The binder, a nanobody, covers a surface of helices and loops on a GntR family transcriptional regulator from Carnobacteriaceae, where hydrophobic side chains lie close to acidic ones. All structures and rankings here are computed predictions, untested by experiment.

Target sequence: MFIEVETTSTIPIYTQLINQIKKAIVKRELTEGDYLPSVRILASDLSVNMHTVNKAYNLLTDEGILLKSNKGYTISPIENREATPELASEIQARLEEILVDAFVHECSEELITEWIAKISVKLRKGEE

Starting nanobody: EVQLVESGGGLVQAGGSLRLSCAASGRTDSINWMGWFRQAPGKERTFVARIKLNNGYKYYADSVKGRFTISRDNAKNTVYLQMNSLKPEDTAIYYCAAMEQALLRRSADYWGQGTQVTVSS

Co-folded model of the target and the binder:
């Protein structure tokens, strides 16, 4: 995938970058040891401020998704990205918020299960 | 230091099929993706498809999804683009490209010379 930014979105640009990089990892487009473009190069390609890209890379590094070295940023080994009990609990809390919204709008558990299956297939589509 | 050689372009009627090939040679150990871009008359070069060489992940432009299939033969350092259900809008020069890094919209590290694909109505 290419990274795309929506400057009119309510989602901050650095959050958009984080989400797209994570999606590329889930789809296996980016794998352990792959280098990301430098902050300067990606900022130029997207026509965004270098501080925005640097913030996204730093947050991903703090989360253990990236490793920073003198040669740049790489995708962390899988074992470094495995959820701790604390991270798993945080993800579960966000999932609860989503389910509350879905149930309030009368989305059945069966419908949500279908969404999960569809989304999971879409995230794996690049594996073929 | 990397050379890309395309083949398989030509003239075809709408609804037909073509298969493009691109063989890579030279210092290929640094390239992680190979793919295709195309340039229609009077337009800028646009992305078509790419494949990650180490695991086979494929990414397609929306305009070709379901009609085009990218594949690889790592033993030959070759990628293929199977183009089915061709439309006049697919008429372009098709360029093979090789990349060290993904995510960049307009960049490739190496380019082929291009092969013409013409789709008549």
């Amino acid at each position: 995938m290419f990274i795309e930014v929506e400057t009119t979105s309510t989602i901050p640009i650095y959050t958009q970058l984080i989400n797209q990089i994570k999606k590329a990892i889930v789809k296996r487009e980016l794998t352990e040891g792959d280098y990301l473009p430098s902050v300067r190069i990606l900022a130029s390609d997207l026509s965004v401020n270098m501080h925005t890209v640097n913030k996204a890379y730093n947050l991903l590094t703090d989360e253990g998704i990236l490793l920073k070295s003198n040669k740049g940023y790489t995708i962390s080994p899988i074992e470094n990205r495995e959820a701790t009990p604390e991270l798993a609990s945080e993800i579960q809390a966000r999932l609860e918020e989503i389910l509350v919204d879905a149930f309030v709008h009368e989305c059945s558990e069966e419908l949500i299960t279908e969404w999960i299956a569809k989304i999971s297939v879409k995230l794996r589509k690049g594996e073929e | 230091e990397v050379q890309l050689v395309e083949s398989g372009g030509g003239l075809v009627q709408a609804g037909g099929s073509l298969r493009l090939s691109c063989a890579a040679s030279g210092r290929t150990d640094s390239i992680n993706w190979m793919g295709w871009f195309r340039q229609a008359p009077g337009k800028e070069r646009t992305f078509v498809a790419r494949i990650k060489l180490n695991n086979g992940y494929k990414y397609y432009a929306d305009s070709v999804k379901g009609r085009f299939t990218i594949s690889r033969d790592n033993a030959k350092n070759t990628v293929y683009l199977q183009m089915n259900s061709l439309k006049p809008e697919d008429t372009a020069i098709y360029y093979c490209a090789a990349m060290e890094q993904a995510l960049l919209r307009r960049s490739a590290d190496y380019w082929g010379q291009g092969t013409q694909v013409t789709v008549s109505s």

Numbering is sequential along each chain, with no antibody scheme. Every substitution is in the binder, and each design is compared with the parent sequence, the best so far.

Problem. How does a design fare with asparagine 55 to histidine and tyrosine 59 to leucine in CDR2, plus arginine 105 to tyrosine in CDR3?

Solution. It ranks far worse and has no reliable pose. In the parent, Asn55 hydrogen-bonds to the target's Arg28 backbone, Tyr59 rests on its Met1 and Phe2, and Arg105 meets its Phe2 and Asp45. Any of these disturbances could be responsible.

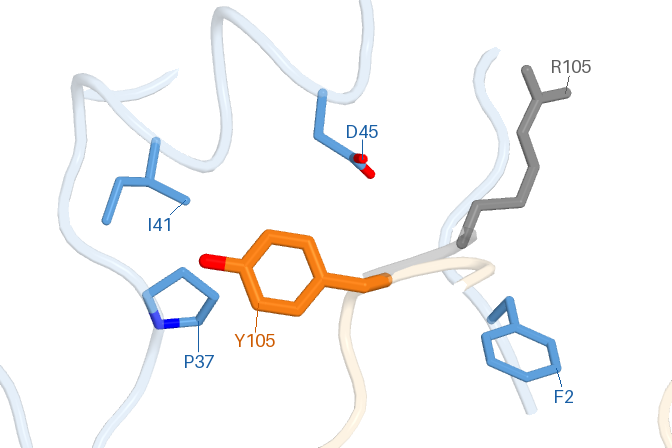
Arginine 105 to tyrosine near target Phe2 and Asp45, with the old side chain gray, the new one orange and target residues blue. The close-ups each come from a single predicted structure, whose polar contacts are dashed; only those that persist from model to model count as bonds in the text.

Problem. What follows from lysine 52 to serine and lysine 58 to arginine in CDR2?

Solution. The design ranks much lower, with its placement uncertain. Lys52 hydrogen-bonds to target Glu29 and Thr31 and forms a salt bridge with Asp34, while Lys58 contacts target Glu128. Arginine keeps its position's charge, so short, neutral serine is the likelier culprit.

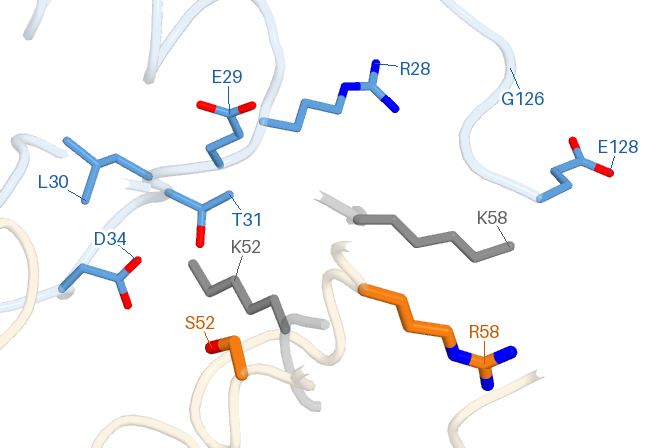
Lysine 52 to serine and lysine 58 to arginine near target Glu29, Asp34 and Glu128.

Problem. What is the effect of tyrosine 59 to serine with leucine 104 to tyrosine in CDR3?

Solution. The pair is computed to be unfavorable and yields no dependable model. Serine removes the ring beside target Met1 and Phe2, while tyrosine may crowd the place Leu104 occupies against target Pro37, Ile41 and Asp45.

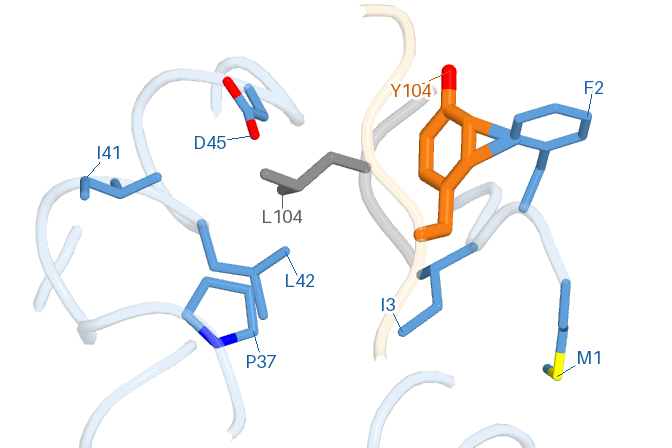
Leucine 104 to tyrosine near target Pro37, Ile41 and Asp45.

Problem. How do tyrosine 59 to alanine and leucine 103 to lysine compare with the parent?

Solution. They rank far lower, and the binder finds no clear position. In CDR3, Leu103 lies against target Ile3 and Leu30, where burying a charge is probably costly. The ring at 59 goes too, so the blame cannot be divided.

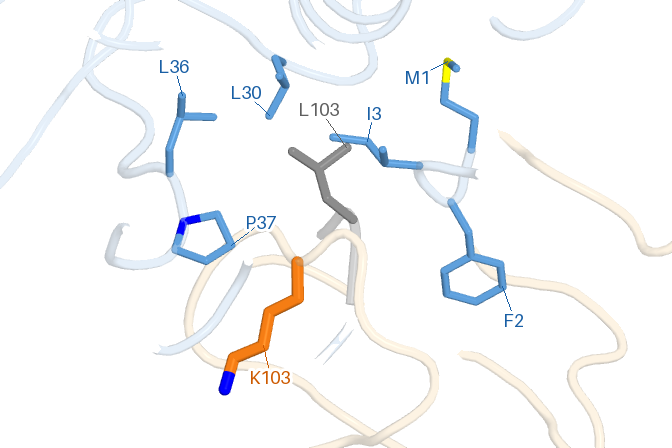
Leucine 103 to lysine near target Ile3 and Leu30, with the variant laid onto the parent's pose.

Problem. What happens with arginine 50 to tyrosine and lysine 58 to histidine in CDR2?

Solution. This design ranks better and becomes the parent sequence. Tyr50 keeps arginine's hydrogen bond to the target's Met1 backbone, trades the Glu29 salt bridge for a hydrogen bond, and adds contact with Phe2. His58 gives up target Glu128 and only grazes Glu127. The added aromatic packing plausibly outweighs the losses.

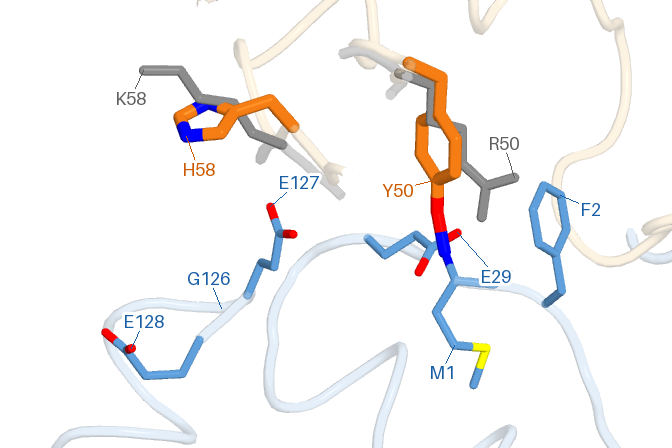
Arginine 50 to tyrosine and lysine 58 to histidine near target Met1, Phe2, Glu29 and Glu127.

Problem. Where do tyrosine 50 to isoleucine and alanine 102 to methionine leave the design?

Solution. It ranks far worse, without a trustworthy pose. Isoleucine cannot make Tyr50's hydrogen bonds to target Met1 and Glu29. Ala102, in CDR3, has no lasting target contact, and methionine may be too bulky there.

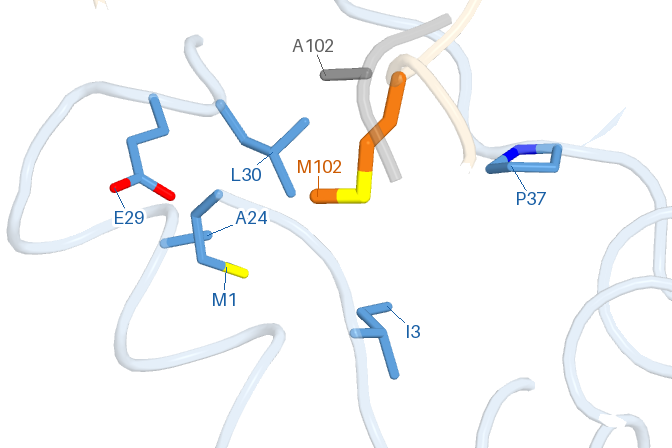
Alanine 102 to methionine near target Ile3, Leu30 and Pro37.

Problem. What comes of tyrosine 57 to tryptophan and histidine 58 to arginine in CDR2?

Solution. The design ranks lower. Trp57 lies against target Glu29 and Gly126 as tyrosine does, and Arg58, like histidine, only brushes target Glu127. The contacts do not explain the decline.

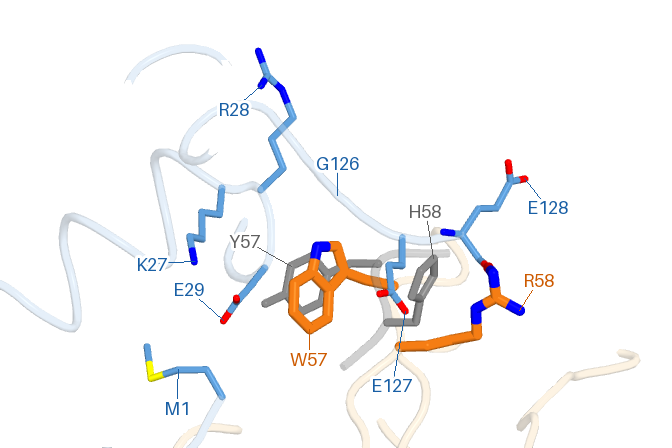
Tyrosine 57 to tryptophan and histidine 58 to arginine near target Glu29, Gly126 and Glu127.

Problem. How does tyrosine 50 to arginine fare alongside tyrosine 59 to valine?

Solution. The combination ranks worse. Arg50 keeps none of tyrosine's contacts with target Met1, Phe2 and Glu29. Tyr59 has no persistent contact in this parent, and valine merely skims target Met1. CDR3 gains some contacts, apparently too little to offset the loss at 50.

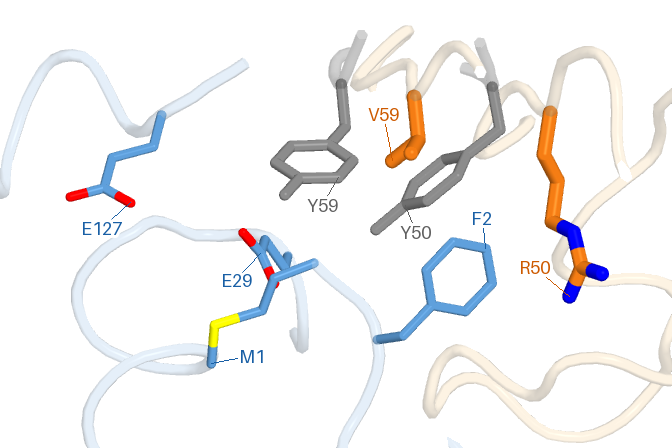
Tyrosine 50 to arginine and tyrosine 59 to valine near target Met1, Phe2 and Glu29.

Problem. What do methionine 99 to phenylalanine, glutamine 101 to phenylalanine and alanine 102 to glycine do in CDR3?

Solution. Together they are computed to be favorable, and all are carried forward. Phe99 reaches target Phe2, which methionine does not. Where glutamine only grazes target Tyr35, Leu36 and Pro37, Phe101 presses against them and Ile41. Gly102 gains a backbone hydrogen bond with target Tyr35, perhaps because glycine lets the loop approach closely. No single substitution can claim the gain.

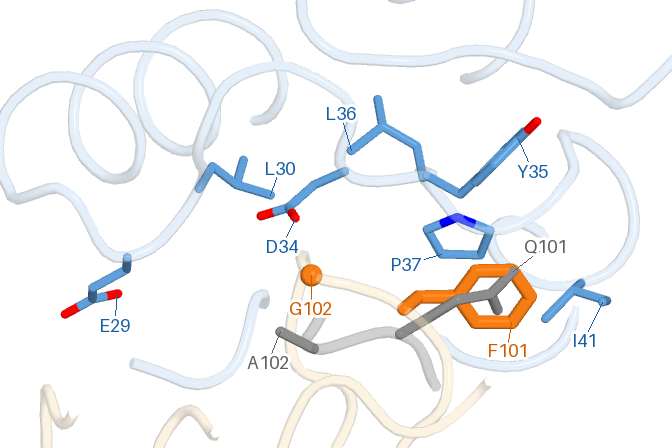
Glutamine 101 to phenylalanine and alanine 102 to glycine near target Tyr35, Leu36, Pro37 and Ile41.

Problem. In this parent, what results from tyrosine 50 to arginine with histidine 58 to alanine?

Solution. The design ranks far lower. Arg50 keeps the contacts with target Met1 and Phe2 and adds a Glu29 salt bridge, while position 58 stays marginal. Elsewhere, Phe99 loses target Phe2 and Phe101 loses target Ile41, though other contacts appear. Poorer aromatic packing may contribute, but the contacts hardly explain so large a drop.

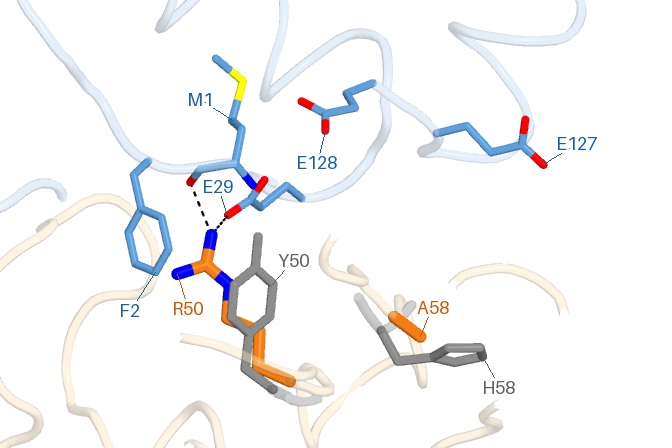
Tyrosine 50 to arginine and histidine 58 to alanine near target Met1, Phe2, Glu29 and Glu127.

Problem. How does asparagine 32 to alanine in CDR1 fare with tyrosine 59 to histidine?

Solution. The pair ranks higher and joins the parent sequence. Ala32 forfeits a hydrogen bond to target Asp34, but His59 settles against target Glu127, which tyrosine only brushes. Lys52 also regains its bond to target Thr31. The smaller polar ring may suit the acidic tail.

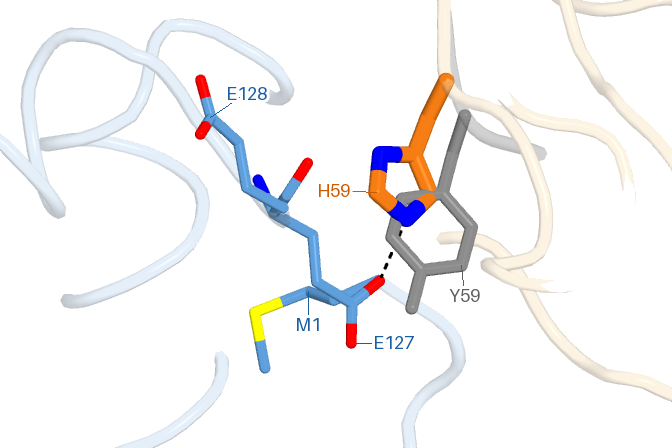
Tyrosine 59 to histidine near target Met1, Glu127 and Glu128.

Problem. What happens with glycine 102 to proline and leucine 104 to isoleucine?

Solution. They are computed to be strongly unfavorable. Proline touches target Leu30 and Pro37 but lacks an amide hydrogen, and the backbone bond to Tyr35 disappears. Leu104 lies on target Phe2 and bonds to the Ile3 backbone, whereas Ile104 sits by Pro37 and Asp45. Arg105 loses its hydrophobic contacts, suggesting that these more constrained residues reshape CDR3.

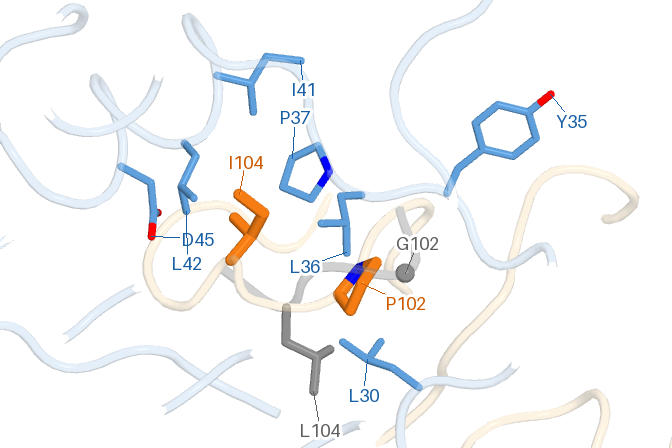
Leucine 104 to isoleucine and glycine 102 to proline near target Tyr35, Pro37 and Asp45, with the old binder laid onto the new pose.

Problem. What follows from tryptophan 33 to tyrosine in CDR1 and serine 107 to asparagine in CDR3?

Solution. The design ranks better, and both substitutions are kept. Tyr33 retains tryptophan's contact with target Glu29 and adds a hydrogen bond to it. Asn107 hydrogen-bonds to target Asp45, which the shorter serine scarcely reaches. Asn54 also gains a bond to target Asp34. These bonds to acidic groups probably outweigh losses elsewhere, including Phe99's contact with target Phe2.

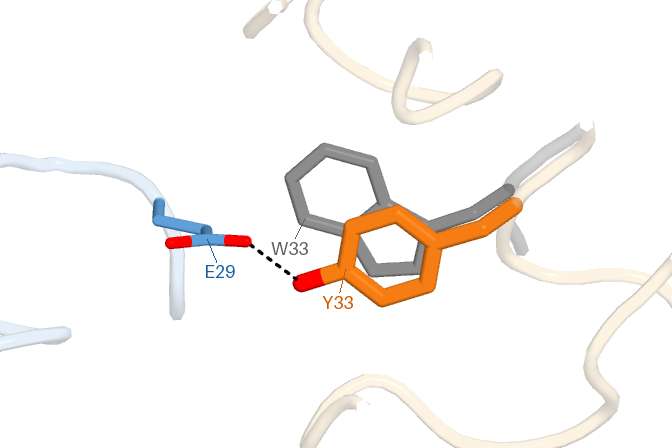
Tryptophan 33 to tyrosine beside target Glu29.

Problem. How do phenylalanine 101 to histidine and arginine 105 to histidine compare with the parent?

Solution. They rank much worse. His101 stays on target Tyr35, Leu36 and Pro37 but loses Ile41. Arg105 lies along target Pro37 and Ile41 and forms a salt bridge with Asp45, whereas His105 makes only a backbone hydrogen bond to Asp45. Histidine seems too polar for the first role, and too short and weakly charged for the second.

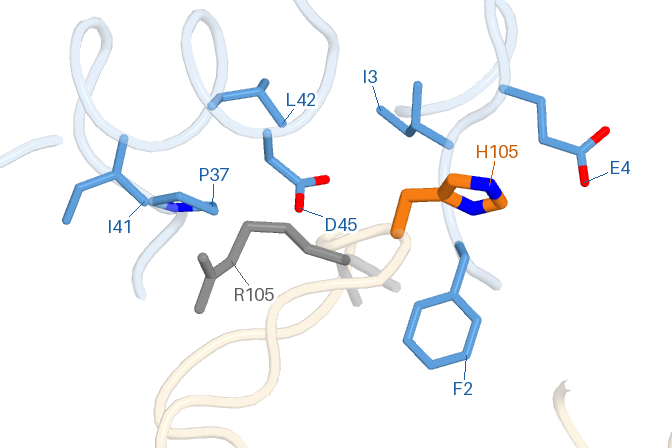
Arginine 105 to histidine near target Pro37, Ile41 and Asp45.

Problem. What is the effect of tyrosine 33 to tryptophan with histidine 59 to tyrosine?

Solution. The design ranks lower, so the parent stands. Trp33 touches target Glu29 without the hydrogen bond, and Tyr59 meets target Gly126 and Glu127 where histidine meets Glu128. Asn54's bond to target Asp34 also goes. This fits a preference for Tyr33 and His59 without separating their contributions.

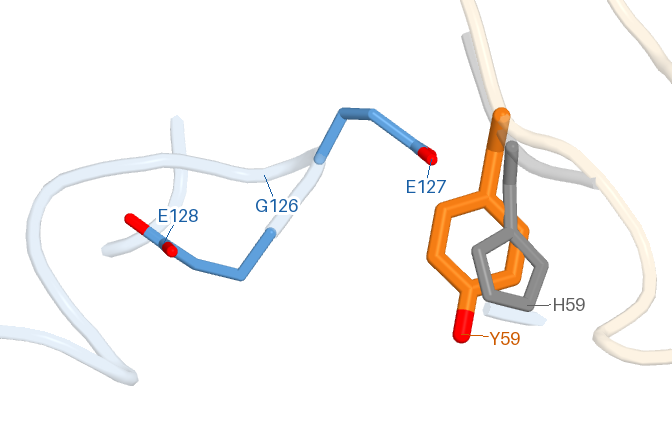
Histidine 59 to tyrosine near target Gly126, Glu127 and Glu128.

The best design overall is the one that introduces Tyr33 and Asn107. It also carries Ala32, Tyr50, His58, His59, Phe99, Phe101 and Gly102, and ranks far better than the start, with a confidently predicted interface.

Final nanobody: EVQLVESGGGLVQAGGSLRLSCAASGRTDSIAYMGWFRQAPGKERTFVAYIKLNNGYHHYADSVKGRFTISRDNAKNTVYLQMNSLKPEDTAIYYCAAFEFGLLRRNADYWGQGTQVTVSS

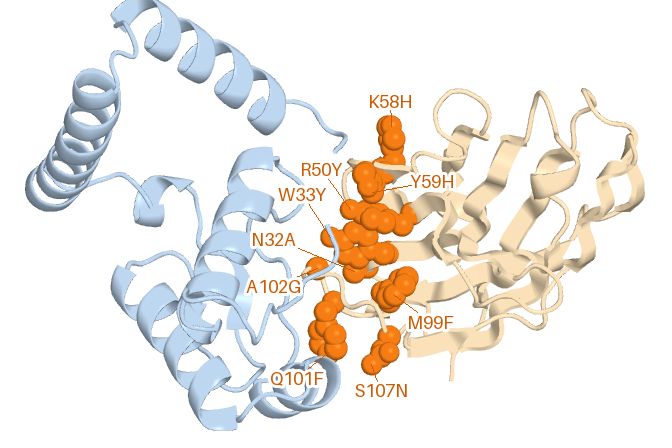
The final complex, with the target pale blue, the binder pale orange and side chains that differ from the start as orange spheres.

The predictions favor a hydrophobic CDR3 surface: Phe101 over the target's Tyr35 to Pro37 stretch and Ile41, Leu103 against its Ile3 and Ile21, and Leu104 on its Met1 and Phe2. Gly102 and Leu104 add backbone hydrogen bonds, while the binder's framework Phe37 and Phe47 help cover target Phe2.

At the acidic sites, they favor hydrogen-bonding rings and long cationic side chains: Tyr33 and Tyr50 at target Glu29, Lys52 and Asn54 at target Asp34, Arg105 and Asn107 at target Asp45, and His59 by target Glu128. Extra charge is not automatically helpful, since both designs restoring Arg50 rank lower.

Although each is seen only alongside other substitutions, the changes the predictions argue against are shortening Lys52, replacing Tyr50 or Arg105, putting polar or charged side chains at 101 or 103, adding bulk or rigidity at 102, and swapping Leu104 for tyrosine or isoleucine.